# Changes to a minibinder against a hemerythrin-like protein

The starting design was a 68-residue minibinder that laid its third helix against a helical face of the target, a hemerythrin-like domain-containing protein from Planctomycetota. The binder's fourth helix and C-terminal tail extended the footprint.

Target sequence, possibly one domain of the protein: MNRDESLRWMIDEHHRVDELMRSLRERVAGVPTYHLEHWIPELRSHFDAFRAHMHKHMALEERDGYLAPVVEKRPTLTPEVERLQHEHREFGQLLDGIHRELSILRSEDRLLVRDCCNRINDLLSYIAHHEKDENMLIMFVFTQDMGTKD

Starting binder: DEVDRRAAELVARLRRAVPPDGSSDYARLRRIPPGISLTVRFRAASLYRRAGLPGDEEVVDALLARPR

Binder Leu38 and Phe42 sat on a largely hydrophobic patch formed by the target's Phe91, Leu94, Leu123 and Tyr126. Farther along the helix, binder Ser46, Arg49 and Arg50 met a polar stretch comprising target Asp115, Asn118, Arg119 and Asp122, while binder Arg43 lay near the like charge of target Arg119. In the tail, binder Arg66 formed salt bridges with target Glu87 and Asp133.

Every structure and effect on binding described here was predicted, and none was measured. Each candidate was made by changing the best binder so far, called the reference, and was compared with it.

## p.Phe42Tyr and p.Arg50Leu

Upon p.Phe42Tyr and p.Arg50Leu, the complex was predicted to form far less readily. No reliable placement emerged for this candidate. In the reference, Phe42 lay against target Leu94, Asp122, Leu123 and Tyr126, and Arg50 against target Asp115. Burying a hydroxyl or setting leucine beside a carboxylate could each have been costly.

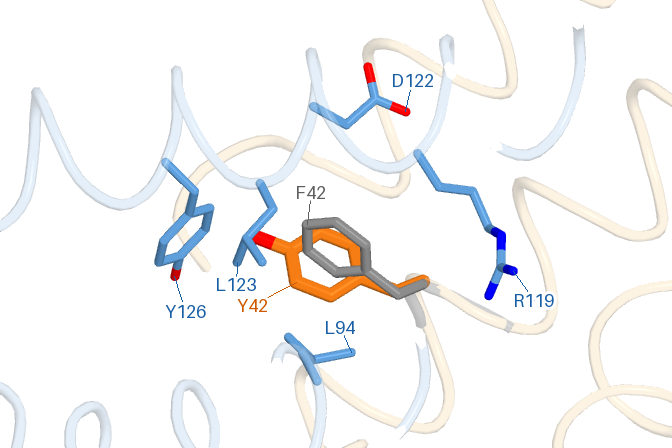
Binder p.Phe42Tyr, laid onto the earlier pose near target Leu94, Leu123 and Tyr126, with the old side chain gray, the new one orange and target residues blue. The close-ups each come from a single predicted structure, whose polar contacts are dashed; the text counts only contacts that most of the models share.

## p.Arg28Glu and p.Thr39Val

The p.Arg28Glu and p.Thr39Val variant had a much tighter predicted grip, and it became the reference. Thr39, on the third helix, had hydrogen-bonded to target Gln93; valine rested against both that residue and target Leu94. Trading a hydroxyl for a methyl plausibly extended the hydrophobic patch without adding bulk. Position 28, on the second helix, made no lasting contact before or after, but its charge reversal may also have contributed.

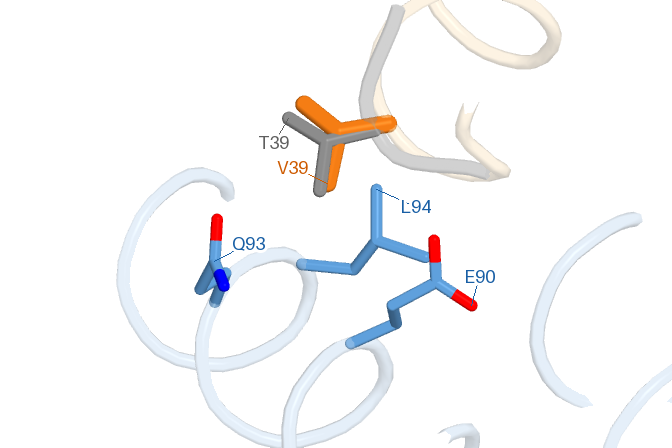
Binder p.Thr39Val beside target Glu90, Gln93 and Leu94.

## p.Leu38Met, p.Arg43Leu and p.Arg66Lys

According to the prediction, p.Leu38Met, p.Arg43Leu and p.Arg66Lys made the binder far worse at holding the target, with no dependable pose. Leu38 had fitted against target Glu90, Phe91, Leu94 and Tyr126, where flexible methionine might have sat less snugly. Lysine kept the charge of Arg66 but lacked the flat guanidinium group, which may have suited the target's Tyr126, His129 and His130. Arg43 no longer had a steady partner in this reference.

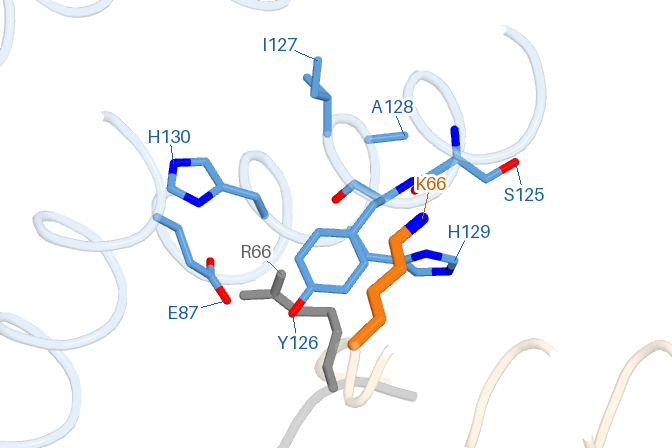
Binder p.Arg66Lys, laid onto the earlier pose near target Glu87, Tyr126, His129 and His130.

## p.Ser46Gln and p.Arg49Leu

With p.Ser46Gln and p.Arg49Leu, predicted binding got much worse, and the binder could not be placed with confidence. Ser46 had hydrogen-bonded to target Asp115 and sat against target Arg119, perhaps leaving little room for glutamine. Leucine could not reproduce the salt bridge from Arg49 to target Asp122.

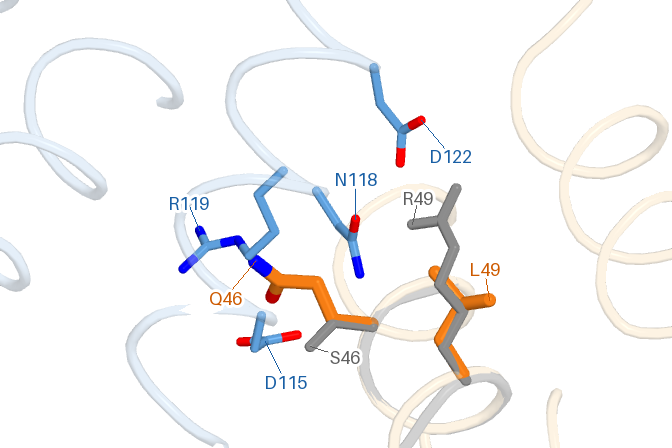
Binder p.Arg49Leu and p.Ser46Gln, laid onto the earlier pose near target Asp115, Asn118, Arg119 and Asp122.

## p.Ile32Leu and p.Val39Arg

It seemed that p.Ile32Leu and p.Val39Arg left predicted affinity far lower, and the pose was uncertain. Ile32, on the second helix, had no regular contact with the target. Arginine at 39 replaced the compact group on target Gln93 and Leu94 with a long, charged one, the more obvious suspect, though it was not tested alone.

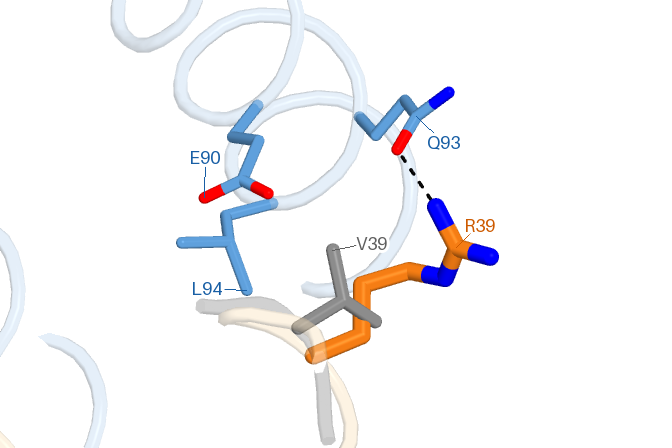
Binder p.Val39Arg with target Glu90, Gln93 and Leu94.

## p.Ser37Gln, p.Phe42Tyr and p.Arg49His

Together, p.Ser37Gln, p.Phe42Tyr and p.Arg49His made predicted binding much weaker and gave no trustworthy complex. Ser37, in the loop before the third helix, had only grazed target Glu90. The other changes seemed more consequential: tyrosine again brought a hydroxyl to the hydrophobic patch, and histidine, shorter and mostly neutral, was a poor substitute for arginine opposite target Asp122.

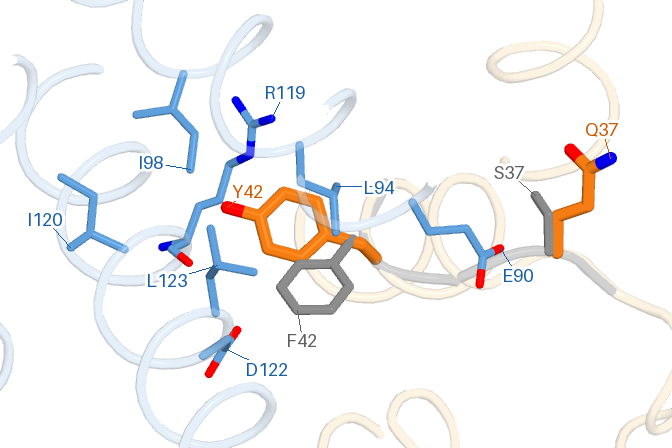
Binder p.Phe42Tyr and p.Ser37Gln, laid onto the earlier pose near target Glu90, Leu94, Asp122 and Leu123.

## p.Ser46Val and p.Leu64Phe

After p.Ser46Val and p.Leu64Phe, the modelled complex formed far less readily, without a convincing pose. Valine removed the hydroxyl that had bonded to target Asp115. On the fourth helix, phenylalanine enlarged a side chain already touching target Asp122, so crowding was another possible cause.

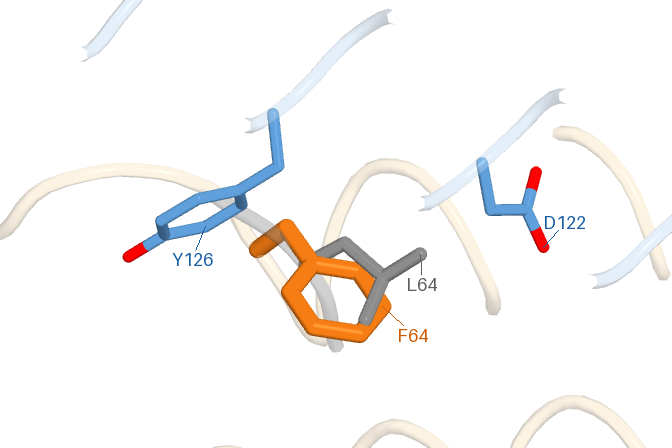
Binder p.Leu64Phe, laid onto the earlier pose near target Asp122 and Tyr126.

## p.Val39Met, p.Phe42Asn and p.Arg66Asn

The predicted grip of the p.Val39Met, p.Phe42Asn and p.Arg66Asn variant was much looser. Met39 kept valine's partners. Asn42 still touched target Leu94 and made hydrogen bonds to target Arg119 and, through backbone, Tyr126, but gave up the packing on Asp122 and Leu123. Asn66 retained none of the arginine's contacts. Binder Leu38 slipped off target Leu94 and picked up Glu87, while binder Leu64 reached target Ser125 and Tyr126. The new contacts apparently did not repay the lost packing and salt bridges.

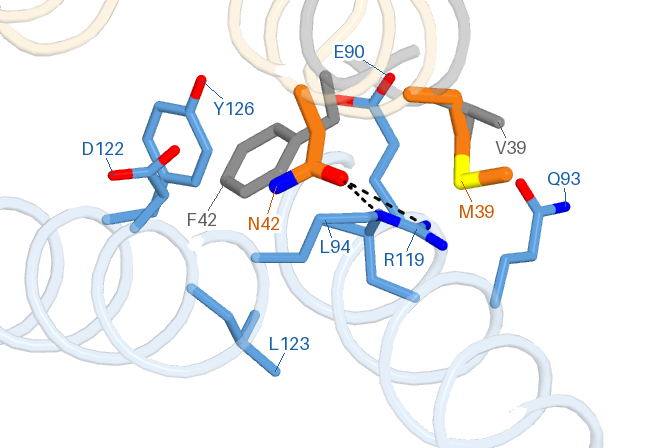
Binder p.Phe42Asn and p.Val39Met among target Gln93, Leu94, Arg119, Leu123 and Tyr126.

## p.Leu38Val and p.Arg49Lys

By the prediction, p.Leu38Val and p.Arg49Lys made the binder much poorer at holding the target, and its position was unresolved. Both changes were conservative, but both shortened an interface side chain. Valine may have fallen short of target Phe91 and Tyr126, and lysine may have paired less well with target Asp122.

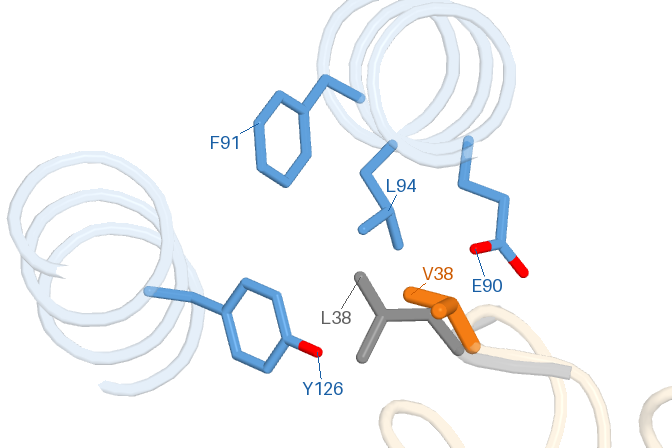
Binder p.Leu38Val, laid onto the earlier pose near target Glu90, Phe91, Leu94 and Tyr126.

## p.Leu38Glu and p.Phe42Tyr

As for p.Leu38Glu and p.Phe42Tyr, computed binding got far worse, again without a credible pose. Both residues on the hydrophobic patch became more polar. Glutamate at 38 would have faced nonpolar side chains and the like charge of target Glu90, probably an expensive combination.

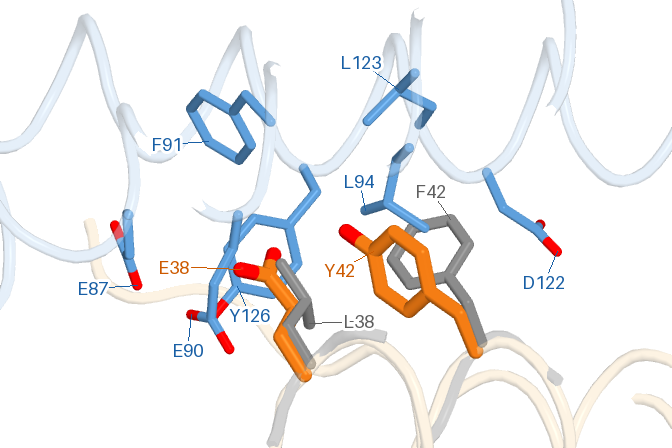
Binder p.Phe42Tyr and p.Leu38Glu, laid onto the earlier pose near target Glu90, Phe91, Leu94, Leu123 and Tyr126.

## p.Glu58Val and p.Asp61Arg

The pair p.Glu58Val and p.Asp61Arg appeared to leave predicted affinity higher, and this candidate became the reference. Neither fourth-helix position held a steady contact with the target, before or after, so the contacts did not explain the gain. Removing acidic side chains might have acted through the binder's fold or overall charge.

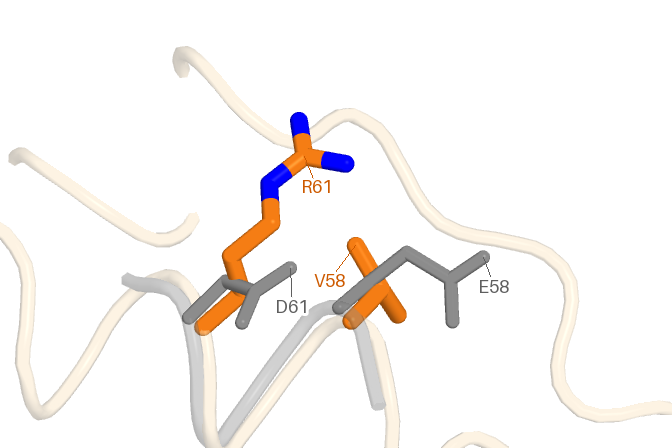
Binder p.Glu58Val and p.Asp61Arg, with no target residue close enough to draw.

## p.Pro34Asp and p.Arg43Glu

Combining p.Pro34Asp and p.Arg43Glu made modelled binding far weaker. Glu43 gained a salt bridge to target Arg119, where the arginine had no stable partner, and loop position 34 stayed out of contact. Binder Arg66 lost its packing on target His130, which hardly seemed enough to explain so large a drop.

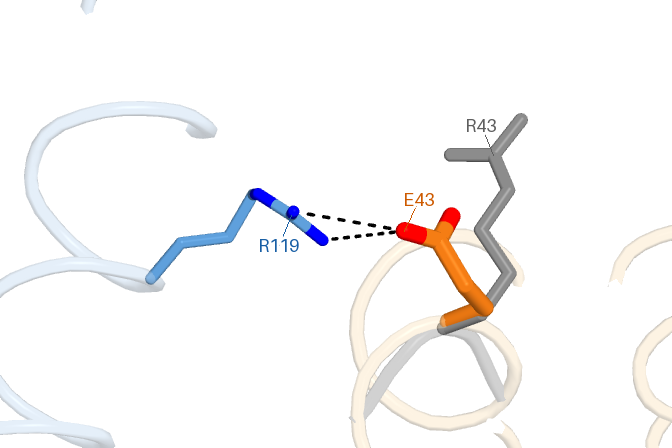
Binder p.Arg43Glu beside target Arg119.

## p.Arg43Glu and p.Arg66Leu

Upon p.Arg43Glu and p.Arg66Leu, the complex was expected to form less readily. Glu43 again paired with target Arg119, which also gained packing from binder Phe42 and took the Ser46 hydrogen bond from target Asp115. Binder Val39 added a backbone hydrogen bond to target Glu90. In the tail, however, Leu66 touched only target Ser125, and Pro67 left target Arg83. Losing the salt bridges and ring contacts of Arg66 may have outweighed the gains.

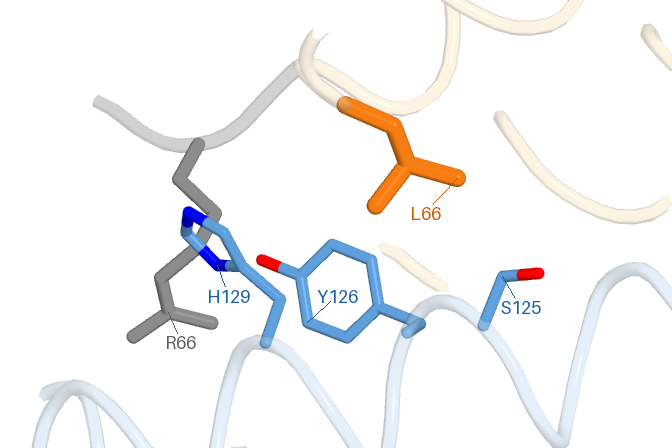
Binder p.Arg66Leu near target Ser125, Tyr126 and His129, with the old binder laid onto the new pose.

## p.Pro34Asp and p.Ile36Glu

The p.Pro34Asp and p.Ile36Glu variant had a tighter predicted grip and was carried forward as the reference. Both changes put acids in the loop before the third helix, and neither position engaged the target before or after. An effect on loop conformation was conceivable, but the contacts offered no explanation.

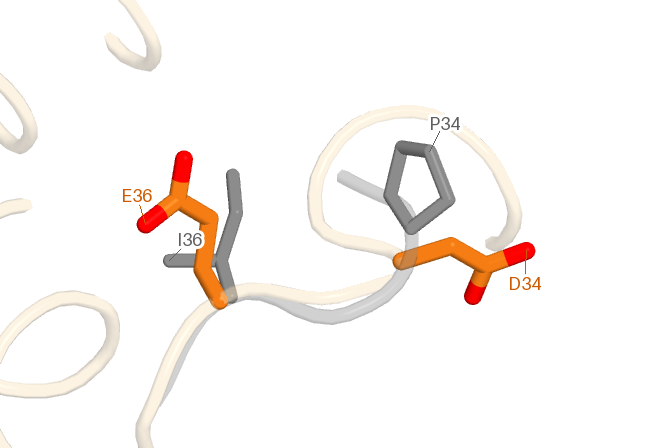
Binder p.Pro34Asp and p.Ile36Glu, with no target residue near enough to show.

## p.Arg43Glu and p.Arg66Leu with the acidic loop

On this new reference, p.Arg43Glu and p.Arg66Leu were predicted to make the binder far worse at holding the target. The pose shifted. Binder Glu43, Phe42 and Ser46 again gained contacts with target Arg119, and Val39 its backbone bond to target Glu90. But Leu66 found no steady partner and Pro67 left target Arg83, suggesting that the tail had lost its anchorage.

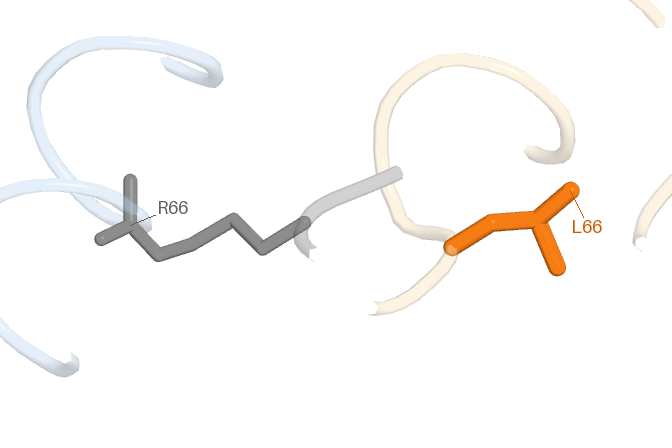
Binder p.Arg66Leu, with the old binder laid onto the new pose and no target residue close enough to draw.

## p.Arg16Ala and p.Arg43Glu

When it came to p.Arg16Ala and p.Arg43Glu, predicted binding got much worse, and no pose could be trusted. Neither Arg16, on the first helix, nor Arg43 had held the target steadily, so no lost contact accounted for the result.

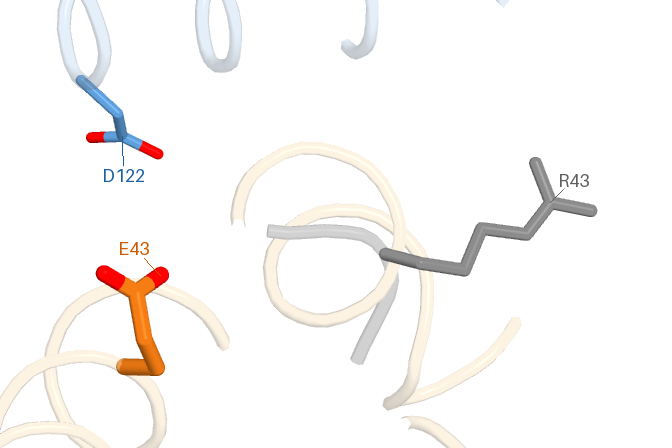
Binder p.Arg43Glu, laid onto the earlier pose near target Asp122.

## p.Arg43Glu, p.Arg66Leu and p.Arg68Leu

It seemed that p.Arg43Glu, p.Arg66Leu and p.Arg68Leu left predicted affinity higher, and this candidate became the reference. The Glu43 salt bridge returned, along with the Phe42 and Ser46 contacts to target Arg119 and the Val39 backbone bond. Ser46 let go of target Asp115, and Pro67 of target Arg83. This time Leu66 settled against target Ser125, Tyr126 and His129.

Only p.Arg68Leu distinguished this candidate from the much weaker double change on the same reference. Position 68 made no lasting contact as either residue, so its effect was presumably indirect, perhaps letting the tail lie where Leu66 could pack.

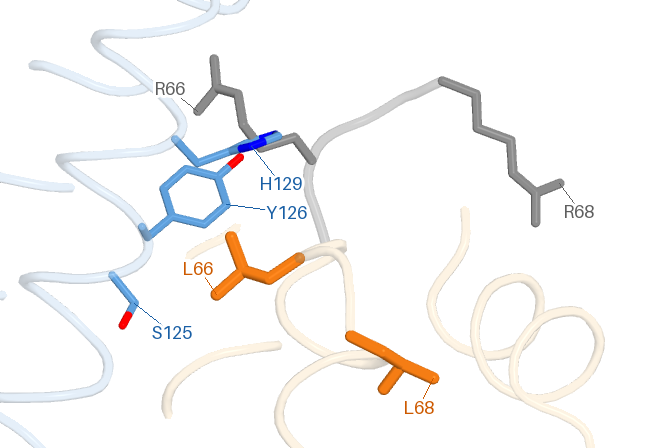
Binder p.Arg66Leu and p.Arg68Leu near target Ser125, Tyr126 and His129, with the old binder laid onto the new pose.

## p.Ala45Ser and p.Arg50Lys

Together, p.Ala45Ser and p.Arg50Lys made computed binding much weaker, leaving the placement in doubt. Ala45 had just brushed target Asp122, and serine may have suited the helix less well. Arg50 formed a salt bridge with target Asp115 in this reference, despite nearby target Arg119, and lysine may not have matched its geometry.

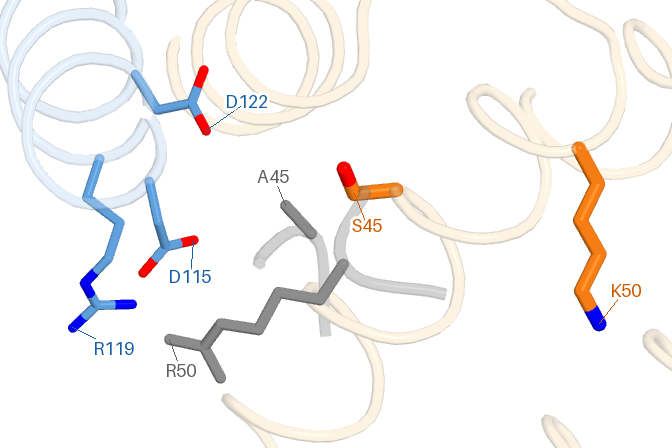
Binder p.Arg50Lys and p.Ala45Ser, laid onto the earlier pose near target Asp115, Arg119 and Asp122.

## p.Ser37Ala, p.Val39Arg and p.Leu66Met

With p.Ser37Ala, p.Val39Arg and p.Leu66Met, the complex was predicted to form far less readily. Ala37 skimmed target Glu90, as serine had. Arg39 kept the backbone bond and the packing on target Gln93 and Leu94, adding a hydrogen bond to Gln93 but losing the packing on Glu90. Met66 held only target Ser125, although binder Leu64 picked up target Tyr126. Thinner tail packing and a charge beside the hydrophobic patch were both plausible costs.

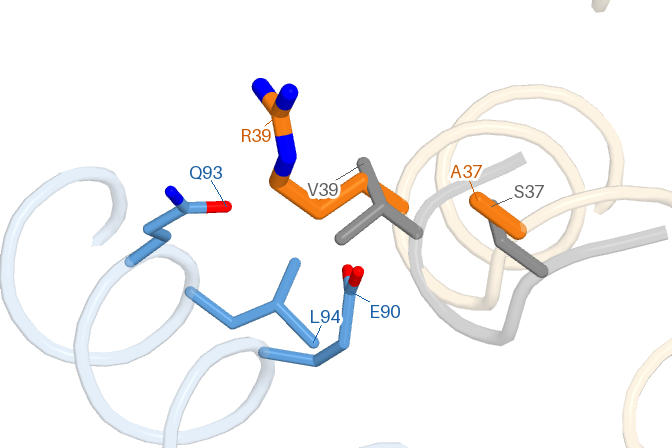
Binder p.Val39Arg and p.Ser37Ala beside target Glu90, Gln93 and Leu94.

## The resulting design

The best design overall carried p.Arg28Glu, p.Pro34Asp, p.Ile36Glu, p.Thr39Val, p.Arg43Glu, p.Glu58Val, p.Asp61Arg, p.Arg66Leu and p.Arg68Leu. It was predicted to bind far better than the start, with a confidently modelled interface.

Final binder: DEVDRRAAELVARLRRAVPPDGSSDYAELRRIPDGESLVVRFEAASLYRRAGLPGDEVVVRALLALPL

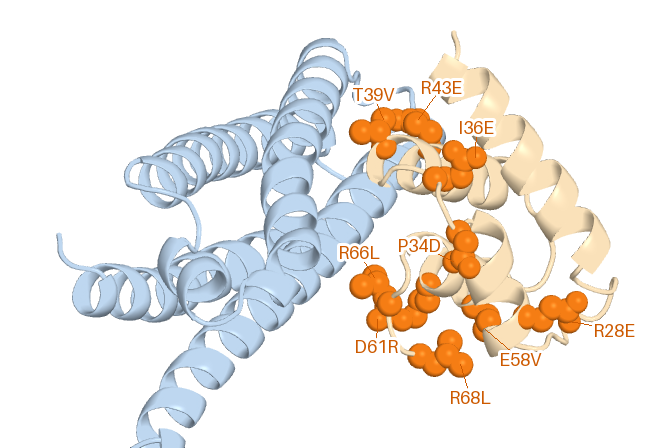
The whole final complex, with the target pale blue, the binder pale orange and side chains that differ from the start as orange spheres.

## What this target wanted

The predictions favored nonpolar side chains on the target's patch around Leu94: leucine at binder position 38, compact valine at 39 and phenylalanine at 42. On the polar stretch they favored a small hydrogen-bonding serine at 46, and arginines at 49 and 50 opposite target Asp122 and Asp115. Binder Leu64 completed the cover over target Asp122.

Glutamate at binder 43, paired with target Arg119, and leucine at 66, against target Ser125, Tyr126 and His129, were favored only together with leucine at 68. Without it, the reference with arginine at both 43 and 66 fared better, so a new salt bridge was no guarantee of improvement. Positions outside the interface also mattered, for reasons the contacts did not reveal.

The predictions argued against polar replacements at binder 38 or 42, long side chains at 39, larger ones at 46 or 64, and even lysine at 49 or 50. Since those changes always came with others, each warning remained an inference.